Mutating a minibinder against a Caulobacter mirabilis ATPase

A proline sits in a surface loop of the target, an ATPase from Caulobacter mirabilis, offering a rigid nonpolar ring to a binder. The site also takes in a helix and several neighboring loops.

Target sequence: MTAKPTVPLIVVHRFTASAERVFDAWFDPERARKFLFATPTGRIVRCEIDARVGGAFVITDQRDGQDIEHVGRFLEIDRPRRLSFTFSVPAYDADADPEATPVIIDIRPLDDGGCELTLTHHVWAEYLDQSRGGWALILEGLEAKAL

Starting minibinder, 94 residues: SKLSEAEKGMLLMLINRVLKEQGKEPIPADSSVEEIKKKAEEVAKSDPIVAAYWEILKKKKGSAEEKAKELKKILEEKGIEKFKDIEKFFYYFV

Modelled complex:
């Protein structure tokens, strides 16, 4: 059995907040729950983050009468410039190899005190459009709600 | 006039769903905003989901999240049977 094909997606988002403030939002459960993995009509009912390399996270969005878990573990934590983690949604992809779809976040401080975040995700090719839209919504939510 | 990255991504996803059903090639993600808008208008003539979202994008101020919430409400009010399939398009694998 061969692995599903993956393709890289890249989403870039400019923030007026500092790199440190943007970086820290990913690890603080009270900030992360404001932007991570809730759908527009869903609600986060669980947000547990073990903020260390090898630490796991579980973030659960309740949507359309279902609890959808988003799970992973941190691979890299290099404040404020880089974090990466494995990522899967078990309800949607029971056959996934989570090592095949890591999320990589690079944050570059800018001269004006803001930062530029670049998110790279090797996604299953069949989900490219959904994943692009979803990550773009998440990063807009980070800017609007979690800073 | 300008589409946010989230609005562009969602619009492409909705359009490419229709193109796939028609056996056509998808619009590339790096297409110009003008090409995407032109295709949205073409597809909206025959697809009510793209039509509803395109109208929201043309008329509404607000965030991409607020526009996505409005689209879901409209689809629910219209009783669109593909609501669970629409879930995959709105609630993305991230």
């Amino acid at each position: 059995m061969t692995a599903k094909p993956t393709v890289p997606l890249i989403v870039v988002h400019r923030f007026t907040a500092s790199a440190e403030r943007v970086f820290d939002a990913w690890f603080d459960p009270e900030r992360a729950r404001k932007f991570l993995f809730a759908t527009p009509t869903g609600r986060i009912v669980r947000c547990e983050i073990d903020a260390r390399v090898g630490g796991a996270f579980v973030i659960t969005d309740q949507r359309d009468g279902q609890d959808i878990e988003h799970v992973g573990r941190f691979l890299e934590i290099d404040r404020p410039r880089r974090l990466s983690f494995t990522f899967s949604v078990p309800a949607y992809d029971a056959d996934a190899d989570p090592e095949a779809t890591p999320v990589i976040i690079d944050i570059r401080p800018l001269d004006d005190g803001g930062c530029e975040l670049t998110l790279t995700h090797h996604v299953w090719a069949e989900y490219l459009d959904q994943s692009r839209g979803g990550w773009a919504l998440i990063l807009e939510g980070l800017e609007a709600k979690a800073l | 006039s300008k589409l946010s990255e989230a609005e562009k991504g969602m619009l492409l996803m909705l359009i490419n769903r229709v193109l796939k059903e028609q056996g056509k090639e998808p619009i590339p993600a790096d297409s110009s905003v003008e090409e995407i808008k032109k295709k949205a208008e073409e597809v909206a003539k025959s697809d009510p989901i793209v039509a509803a979202y395109w109208e929201i994008l043309k008329k509404k101020k607000g965030s991409a999240e607020e526009k996505a919430k409005e689209l879901k409400k409209i689809l629910e009010e219209k009783g669109i049977e593909k609501f669970k399939d629409i879930e995959k398009f709105f609630y993305y694998f991230v």

At the start, binder helix 1 lies along the target helix, helix 4 meets the loop carrying target P40, and helix 5 touches both regions. Every structure and outcome here reflects a computed view of the interface, and none is a laboratory measurement. Each step mutates the parent sequence, meaning the best binder so far.

Step 1 is E65K/A68V in helix 4. Both original residues rest against target P40, and E65 forms a salt bridge with target K145. What follows is a large predicted impairment of binding. No reliable pose emerges. Placing lysine opposite lysine is a plausible cause, though its effect cannot be separated from the valine's.

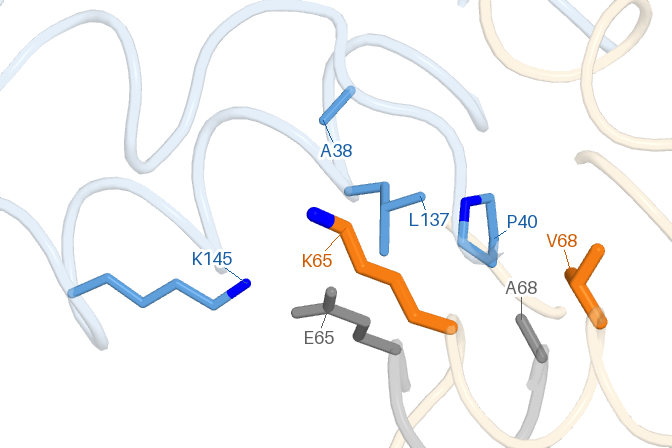
E65K/A68V near target P40, L137 and K145, with old side chains gray, new ones orange and target residues blue. The close-ups each come from a single predicted structure, whose polar contacts are dashed; only those that persist from model to model count as bonds in the text.

Step 2 is K69E/V94I. K69 in helix 4 contacts target P40 and T41, and the terminal V94 contacts target F87. Here the pair sharply lowers predicted binding, and the binder's placement becomes uncertain. The new glutamate may be unwelcome on a helix that passes near target D64.

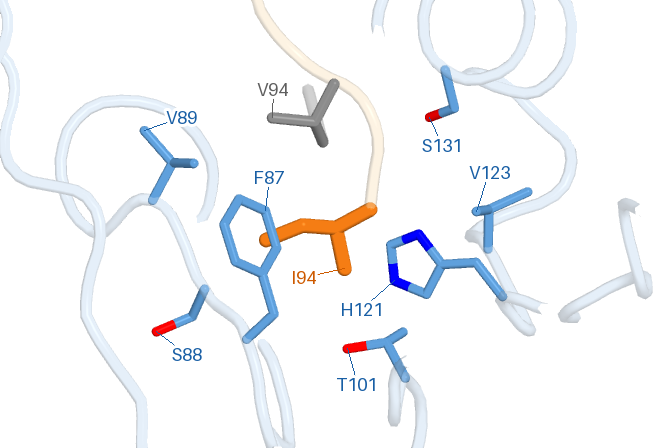
V94I, overlaid on the parent pose, near target F87, V89 and H121.

Step 3 is S4D/F93M. Loop residue S4 hydrogen-bonds to target E140, while F93 in helix 5 leans on target Y127. The variant is predicted to perform far worse than the parent sequence. With no dependable pose, one can only suspect repulsion between neighboring acids or the loss of aromatic packing.

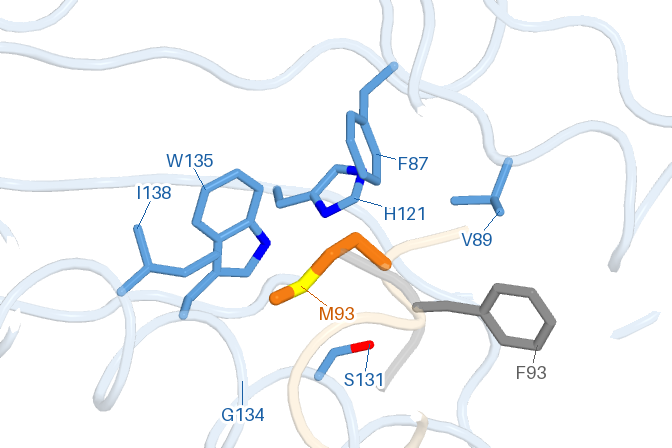
F93M beside target F87, W135 and I138.

Step 4 is E87Y/V94W. Binder E87 in helix 5 sits near the like charge of target D64, and V94 touches target F87. If we introduce both aromatics, we can expect roughly steady binding. Neither keeps a consistent contact, the binder shifts, and its Y91 and Y92 lose target R63 and G134 respectively. Relief of repulsion may offset the lost packing. The parent sequence stays.

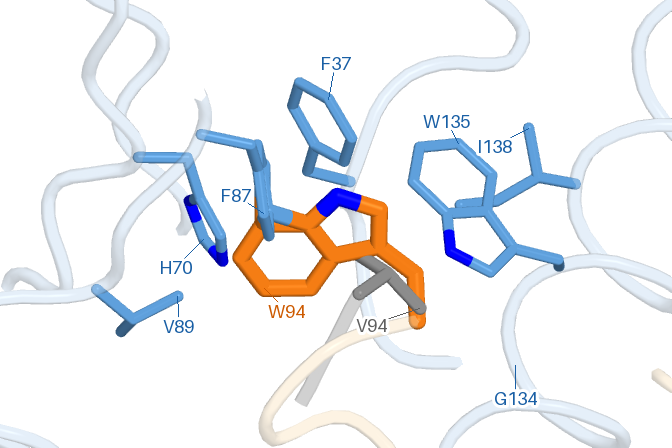
V94W near target F37, F87 and W135.

Step 5 is A6W/K69Y. A6 in helix 1 fits against target A136 and L137, and K69 against target P40 and T41. The predicted result is impaired binding, with no trustworthy pose. Tryptophan may be too large for the space alanine occupies, although the tyrosine could also contribute.

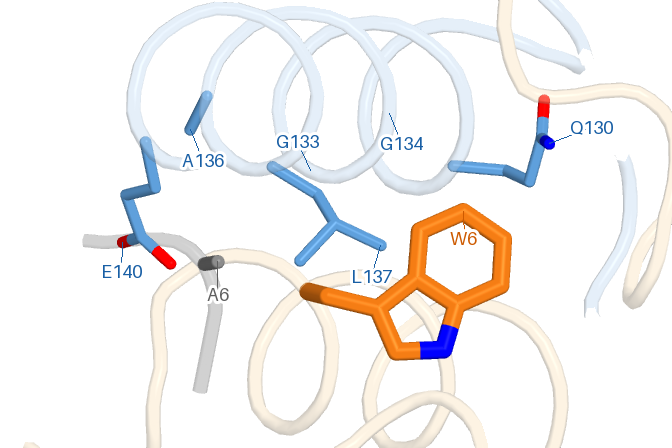
A6W beside target G133, A136 and L137.

Step 6 is E5R/M13R in helix 1. E5 grazes target A136 and E140, and M13 lies against target Q130. Here the arginines greatly lower modelled binding. The complex is poorly defined, perhaps because position 13 suits an uncharged packing side chain.

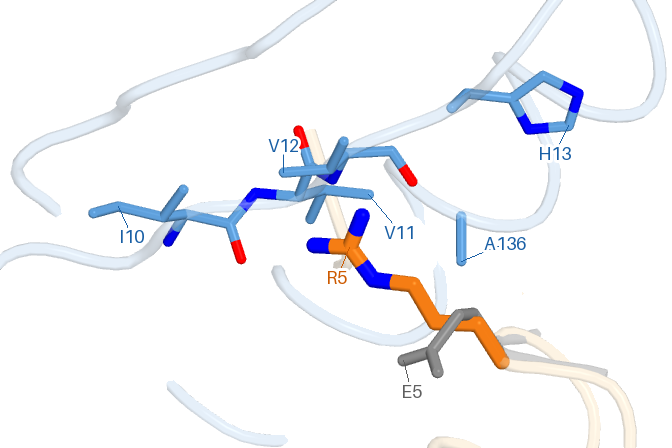
E5R, overlaid on the parent pose, near target V11, H13 and A136.

Step 7 is M13W/S46T. M13 contacts target Q130, while S46 in helix 2 has no lasting partner on the target. In the prediction, the variant performs on par with the parent sequence, which is retained. W13 still meets target Q130, suggesting that this position has room for bulk, and binder E87 gains a hydrogen bond to target T41.

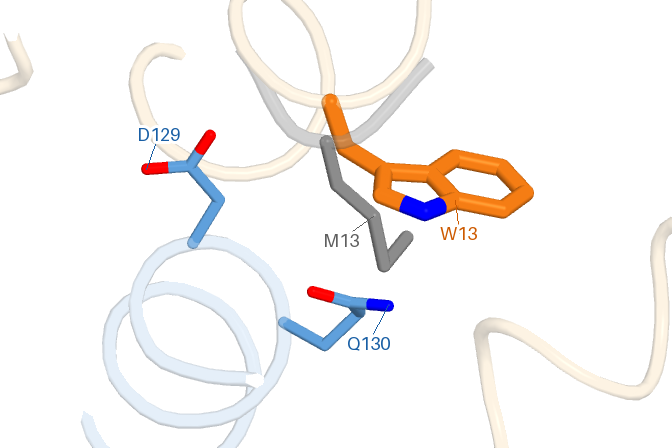
M13W beside target D129 and Q130.

Step 8 is M10E/E87K. M10 in helix 1 makes no stable target contact, and E87 lies near target D64. With these mutations, we can expect much looser binding. No clear pose forms, even though lysine should complement the aspartate. A possible cost is the new glutamate facing a largely nonpolar stretch of the target helix.

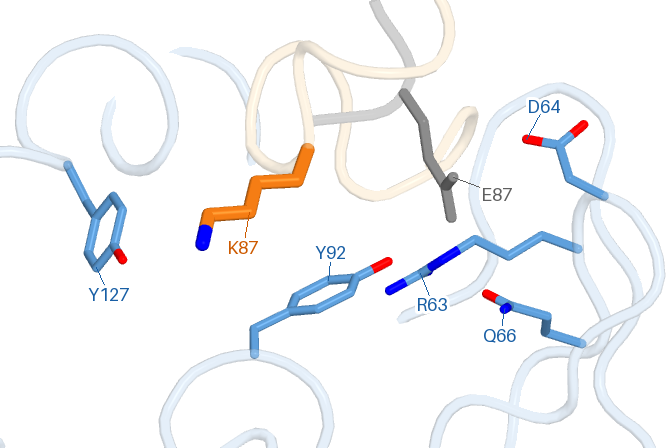
E87K, overlaid on the parent pose, near target R63, D64 and Q66.

Step 9 is F90R/V94I. F90 in helix 5 only brushes target P40, and V94 rests on target F87. What follows is a predicted enhancement, and the variant becomes the parent sequence. In a shifted pose, R90 forms a salt bridge with target D93 and lies against target W124, while I94 skims target T39 and P40. Binder Y91 loses target T39 and R63, and binder Y92 loses target G134. Arginine's ability to pair with an acid while covering a ring may explain the gain, but neither mutation is tested alone.

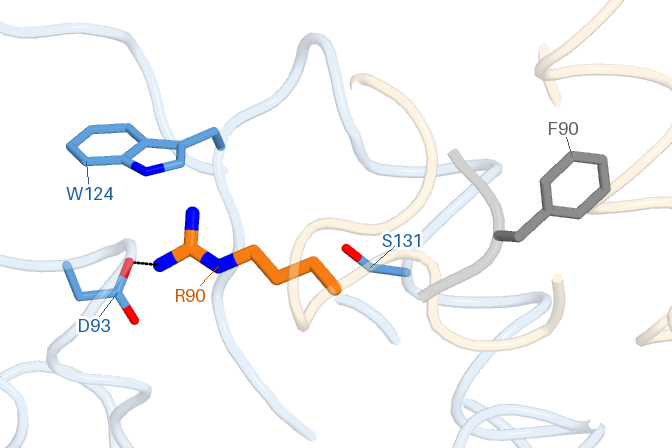
F90R, with the earlier binder overlaid on the variant's pose, near target D93 and W124.

Step 10 is M10F/A29S. M10 still lacks a steady partner, and loop residue A29 lightly touches target L128, D129 and R132. Here the pair strongly raises predicted binding, and both mutations are carried forward. F10 packs against target G133, G134 and L137, while binder F93 loses target G134 and S29 keeps the same faint contacts. Glycines leave a flat patch on a helix that a phenyl ring can cover, so the contacts point toward F10, without excluding a role for S29.

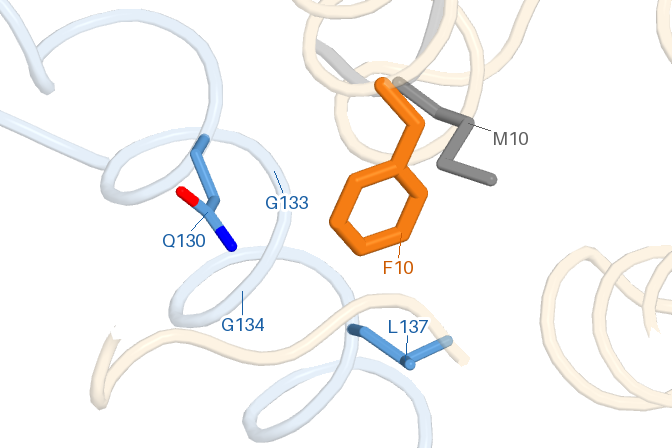
M10F beside target G133, G134 and L137.

Step 11 is E5L/F10L. E5 skirts target R132, G133, A136 and E140, and F10 covers the glycine patch. The variant is computed to perform far worse than the parent sequence, and it cannot be placed reliably. Branched leucine may fit the flat patch less well than a ring, though losing the surface glutamate could matter too.

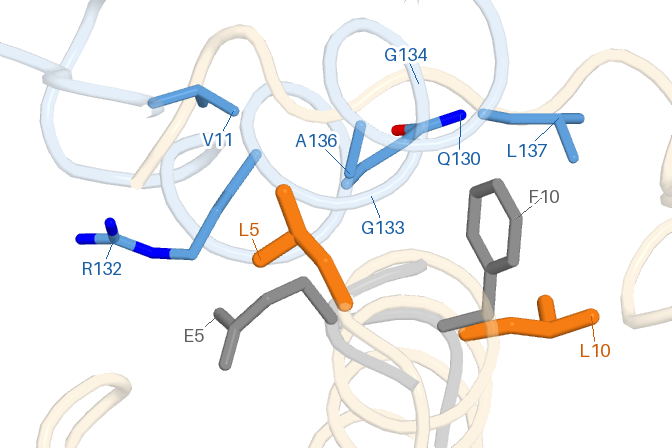
E5L/F10L, overlaid on the parent pose, near target G133, G134, A136 and L137.

Step 12 is M13K/E87N, replacing the methionine against target Q130 and the acid near target D64. If we introduce these, we can expect far looser binding. The pose is unresolved. As in step 6, a positive charge at position 13 is a suspect, again with a second mutation present.

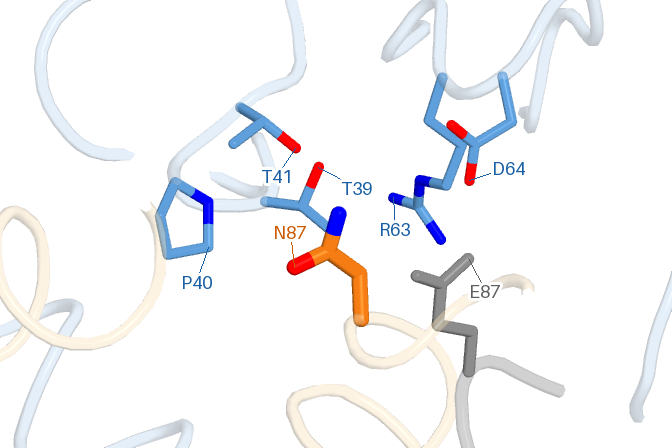
E87N, overlaid on the parent pose, near target T41, R63 and D64.

Step 13 is A6G/I86V. A6 contacts target A136 and L137, and I86 in helix 5 just reaches target Q130. The predicted consequence is severe impairment, without a well-defined complex. Glycine removes a packing methyl group and may also destabilize helix 1.

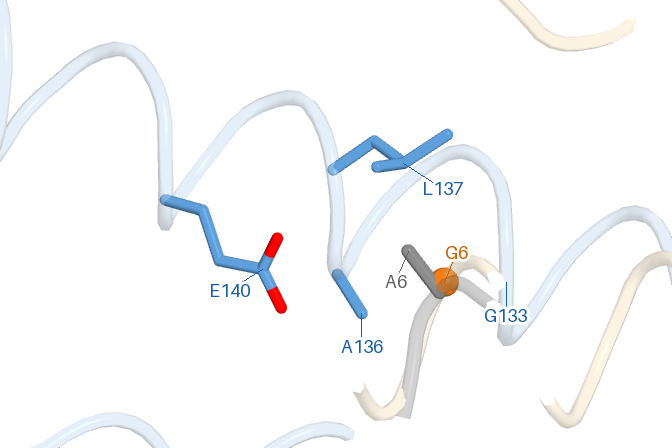
A6G beside target A136 and L137.

Step 14 is A6Y/Y92A. A6 sits on target A136 and L137, and binder Y92 in helix 5 now contacts target T39, R63 and the target's own Y92. Here the mutations steeply lower predicted binding. The binder moves, with Y6 meeting target P40, G133 and L137, and A92 only grazing target F87 and S131. Binder E87 gains a hydrogen bond to target T41, but F10 leaves its patch. Added bulk at 6 or lost support at 92 could drive the displacement.

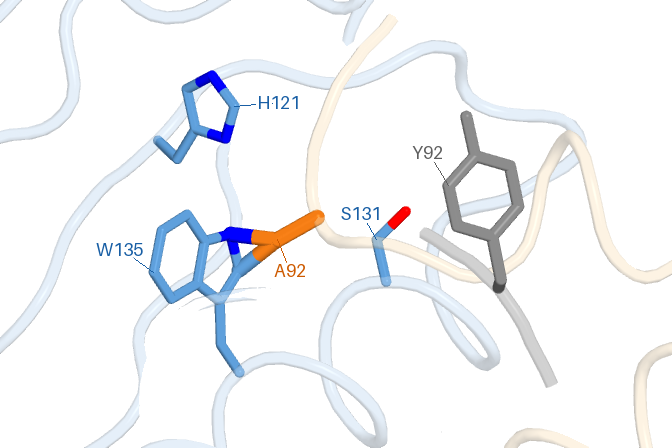
Y92A, with the earlier binder overlaid on the variant's pose, near target H121, S131 and W135.

Step 15 is A6K/K72E. A6 faces target A136 and L137, while K72 in helix 4 packs against and hydrogen-bonds to target T41 and forms a salt bridge with target D64. The modelled variant fares far worse than the parent sequence and has no credible pose. Charge reversal probably turns the salt bridge into repulsion, and lysine may crowd position 6.

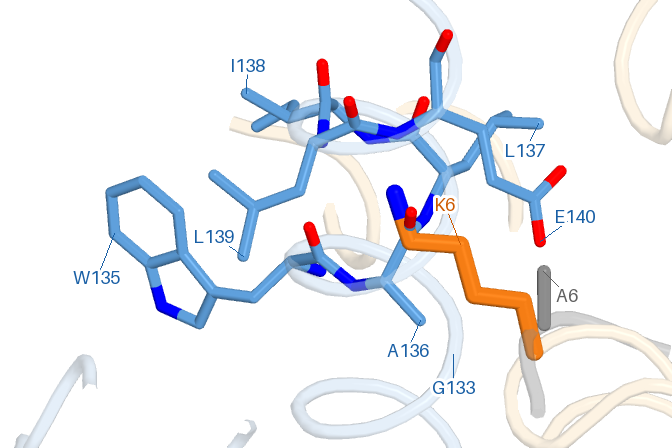
A6K, overlaid on the parent pose, near target A136, L137 and E140.

Step 16 is E65Q/K88M. E65 touches target P40 and pairs with target K145, and K88 in helix 5 brushes target Y92. With this pair, we can expect much weaker binding. Q65 contacts target P40 and L137 but holds K145 by a hydrogen bond alone, and M88 finds no steady partner. The pose shifts, separating binder R90 from target D93 and binder F89 from target Y127. The lost charge pairing is a likely contributor.

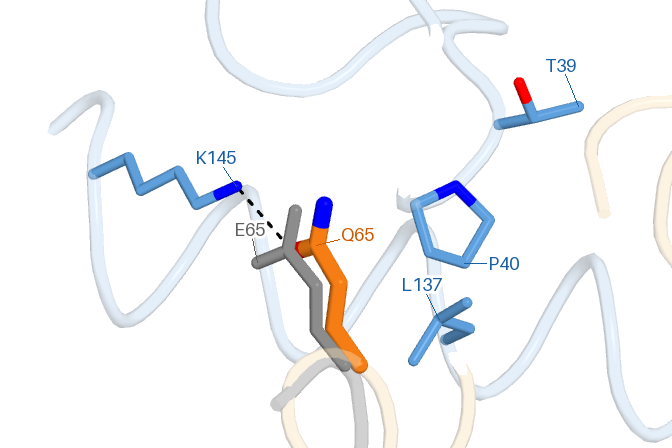
E65Q near target P40, L137 and K145.

Step 17 is L12F/K69V. L12 in helix 1 lies against target D129, and K69 against target P40 and T41. What follows is a large predicted loss of binding. Both new residues keep those partners, yet the binder shifts and F10 loses target G133, G134 and L137. That may account for the decline, but the local contacts do not explain the shift.

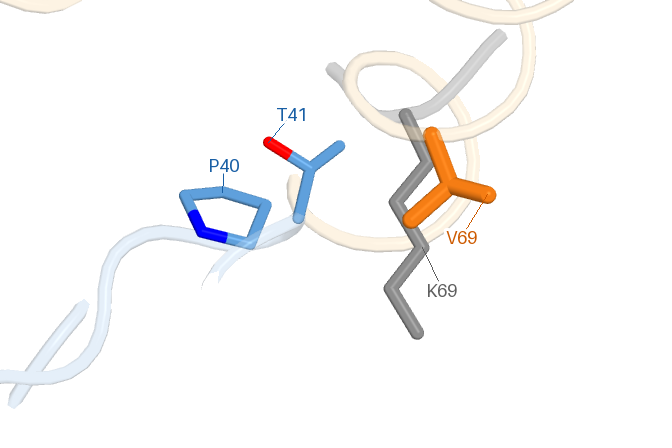
K69V beside target P40 and T41.

Step 18 is A68L/K69I in helix 4. Both original residues touch target P40, and K69 also touches target T41. Here the pair raises predicted binding and joins the parent sequence. L68 and I69 keep the same partners, while the pose shifts and binder Y92 releases target T39 and R63. Together these aliphatic side chains may enclose the proline more fully. Valine at either position appeared in much poorer variants, so size or the accompanying mutation probably matters.

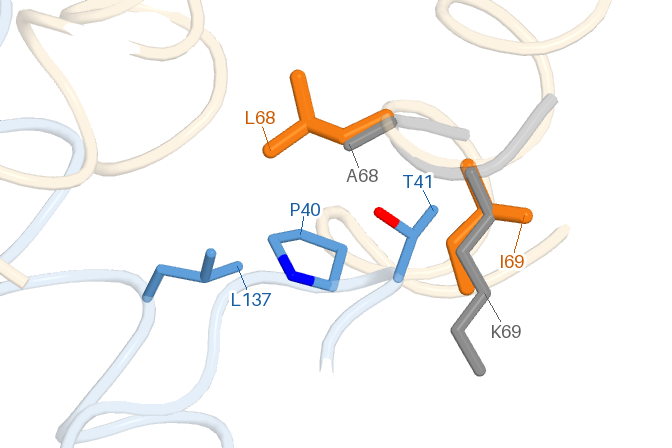
A68L/K69I near target P40, T41 and L137.

The best design overall is M10F/A29S/A68L/K69I/F90R/V94I. It is predicted to bind far better than the start, and its interface is modelled with confidence.

Final sequence: SKLSEAEKGFLLMLINRVLKEQGKEPIPSDSSVEEIKKKAEEVAKSDPIVAAYWEILKKKKGSAEEKLIELKKILEEKGIEKFKDIEKFRYYFI

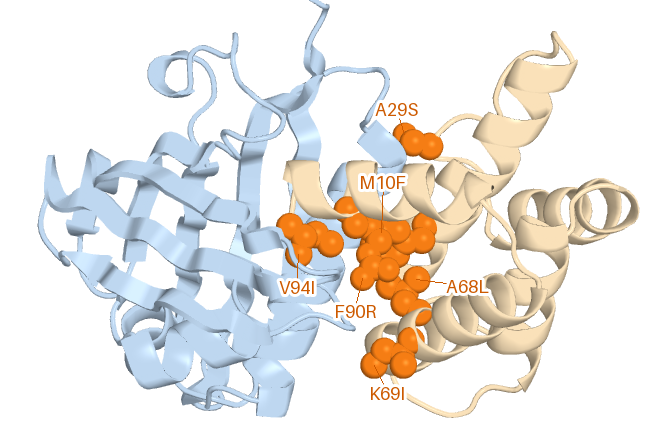
The final complex, with the target pale blue, the binder pale orange and side chains that differ from the start as orange spheres.

Along the target helix, the predictions favor phenylalanine at binder position 10, over target G133, G134 and L137, and alanine at 6, against target A136 and L137. Position 13 suits an uncharged side chain, methionine or tryptophan, on target Q130. Around these, binder S4 hydrogen-bonds to target E140, and binder L12 and N16 engage target D129.

At target P40 and T41, the predictions favor leucine and isoleucine at binder 68 and 69, flanked by an acid at 65 for target K145 and a base at 72 for target D64. In the final pose, binder F89 rests on target Y127 and Q130, and binder I94 on target F37 and I138. Binder R90 is retained, but its salt bridge is not among the final contacts, so its role is less certain.

The predictions argue against resizing position 6, replacing the ring at 10, putting a positive charge at 13, or giving up the charges at 65 and 72. Removing the acid at binder 87 brings no predicted gain in any pair tried, despite its closeness to target D64. Because all mutations come in pairs, each single-position preference remains an inference.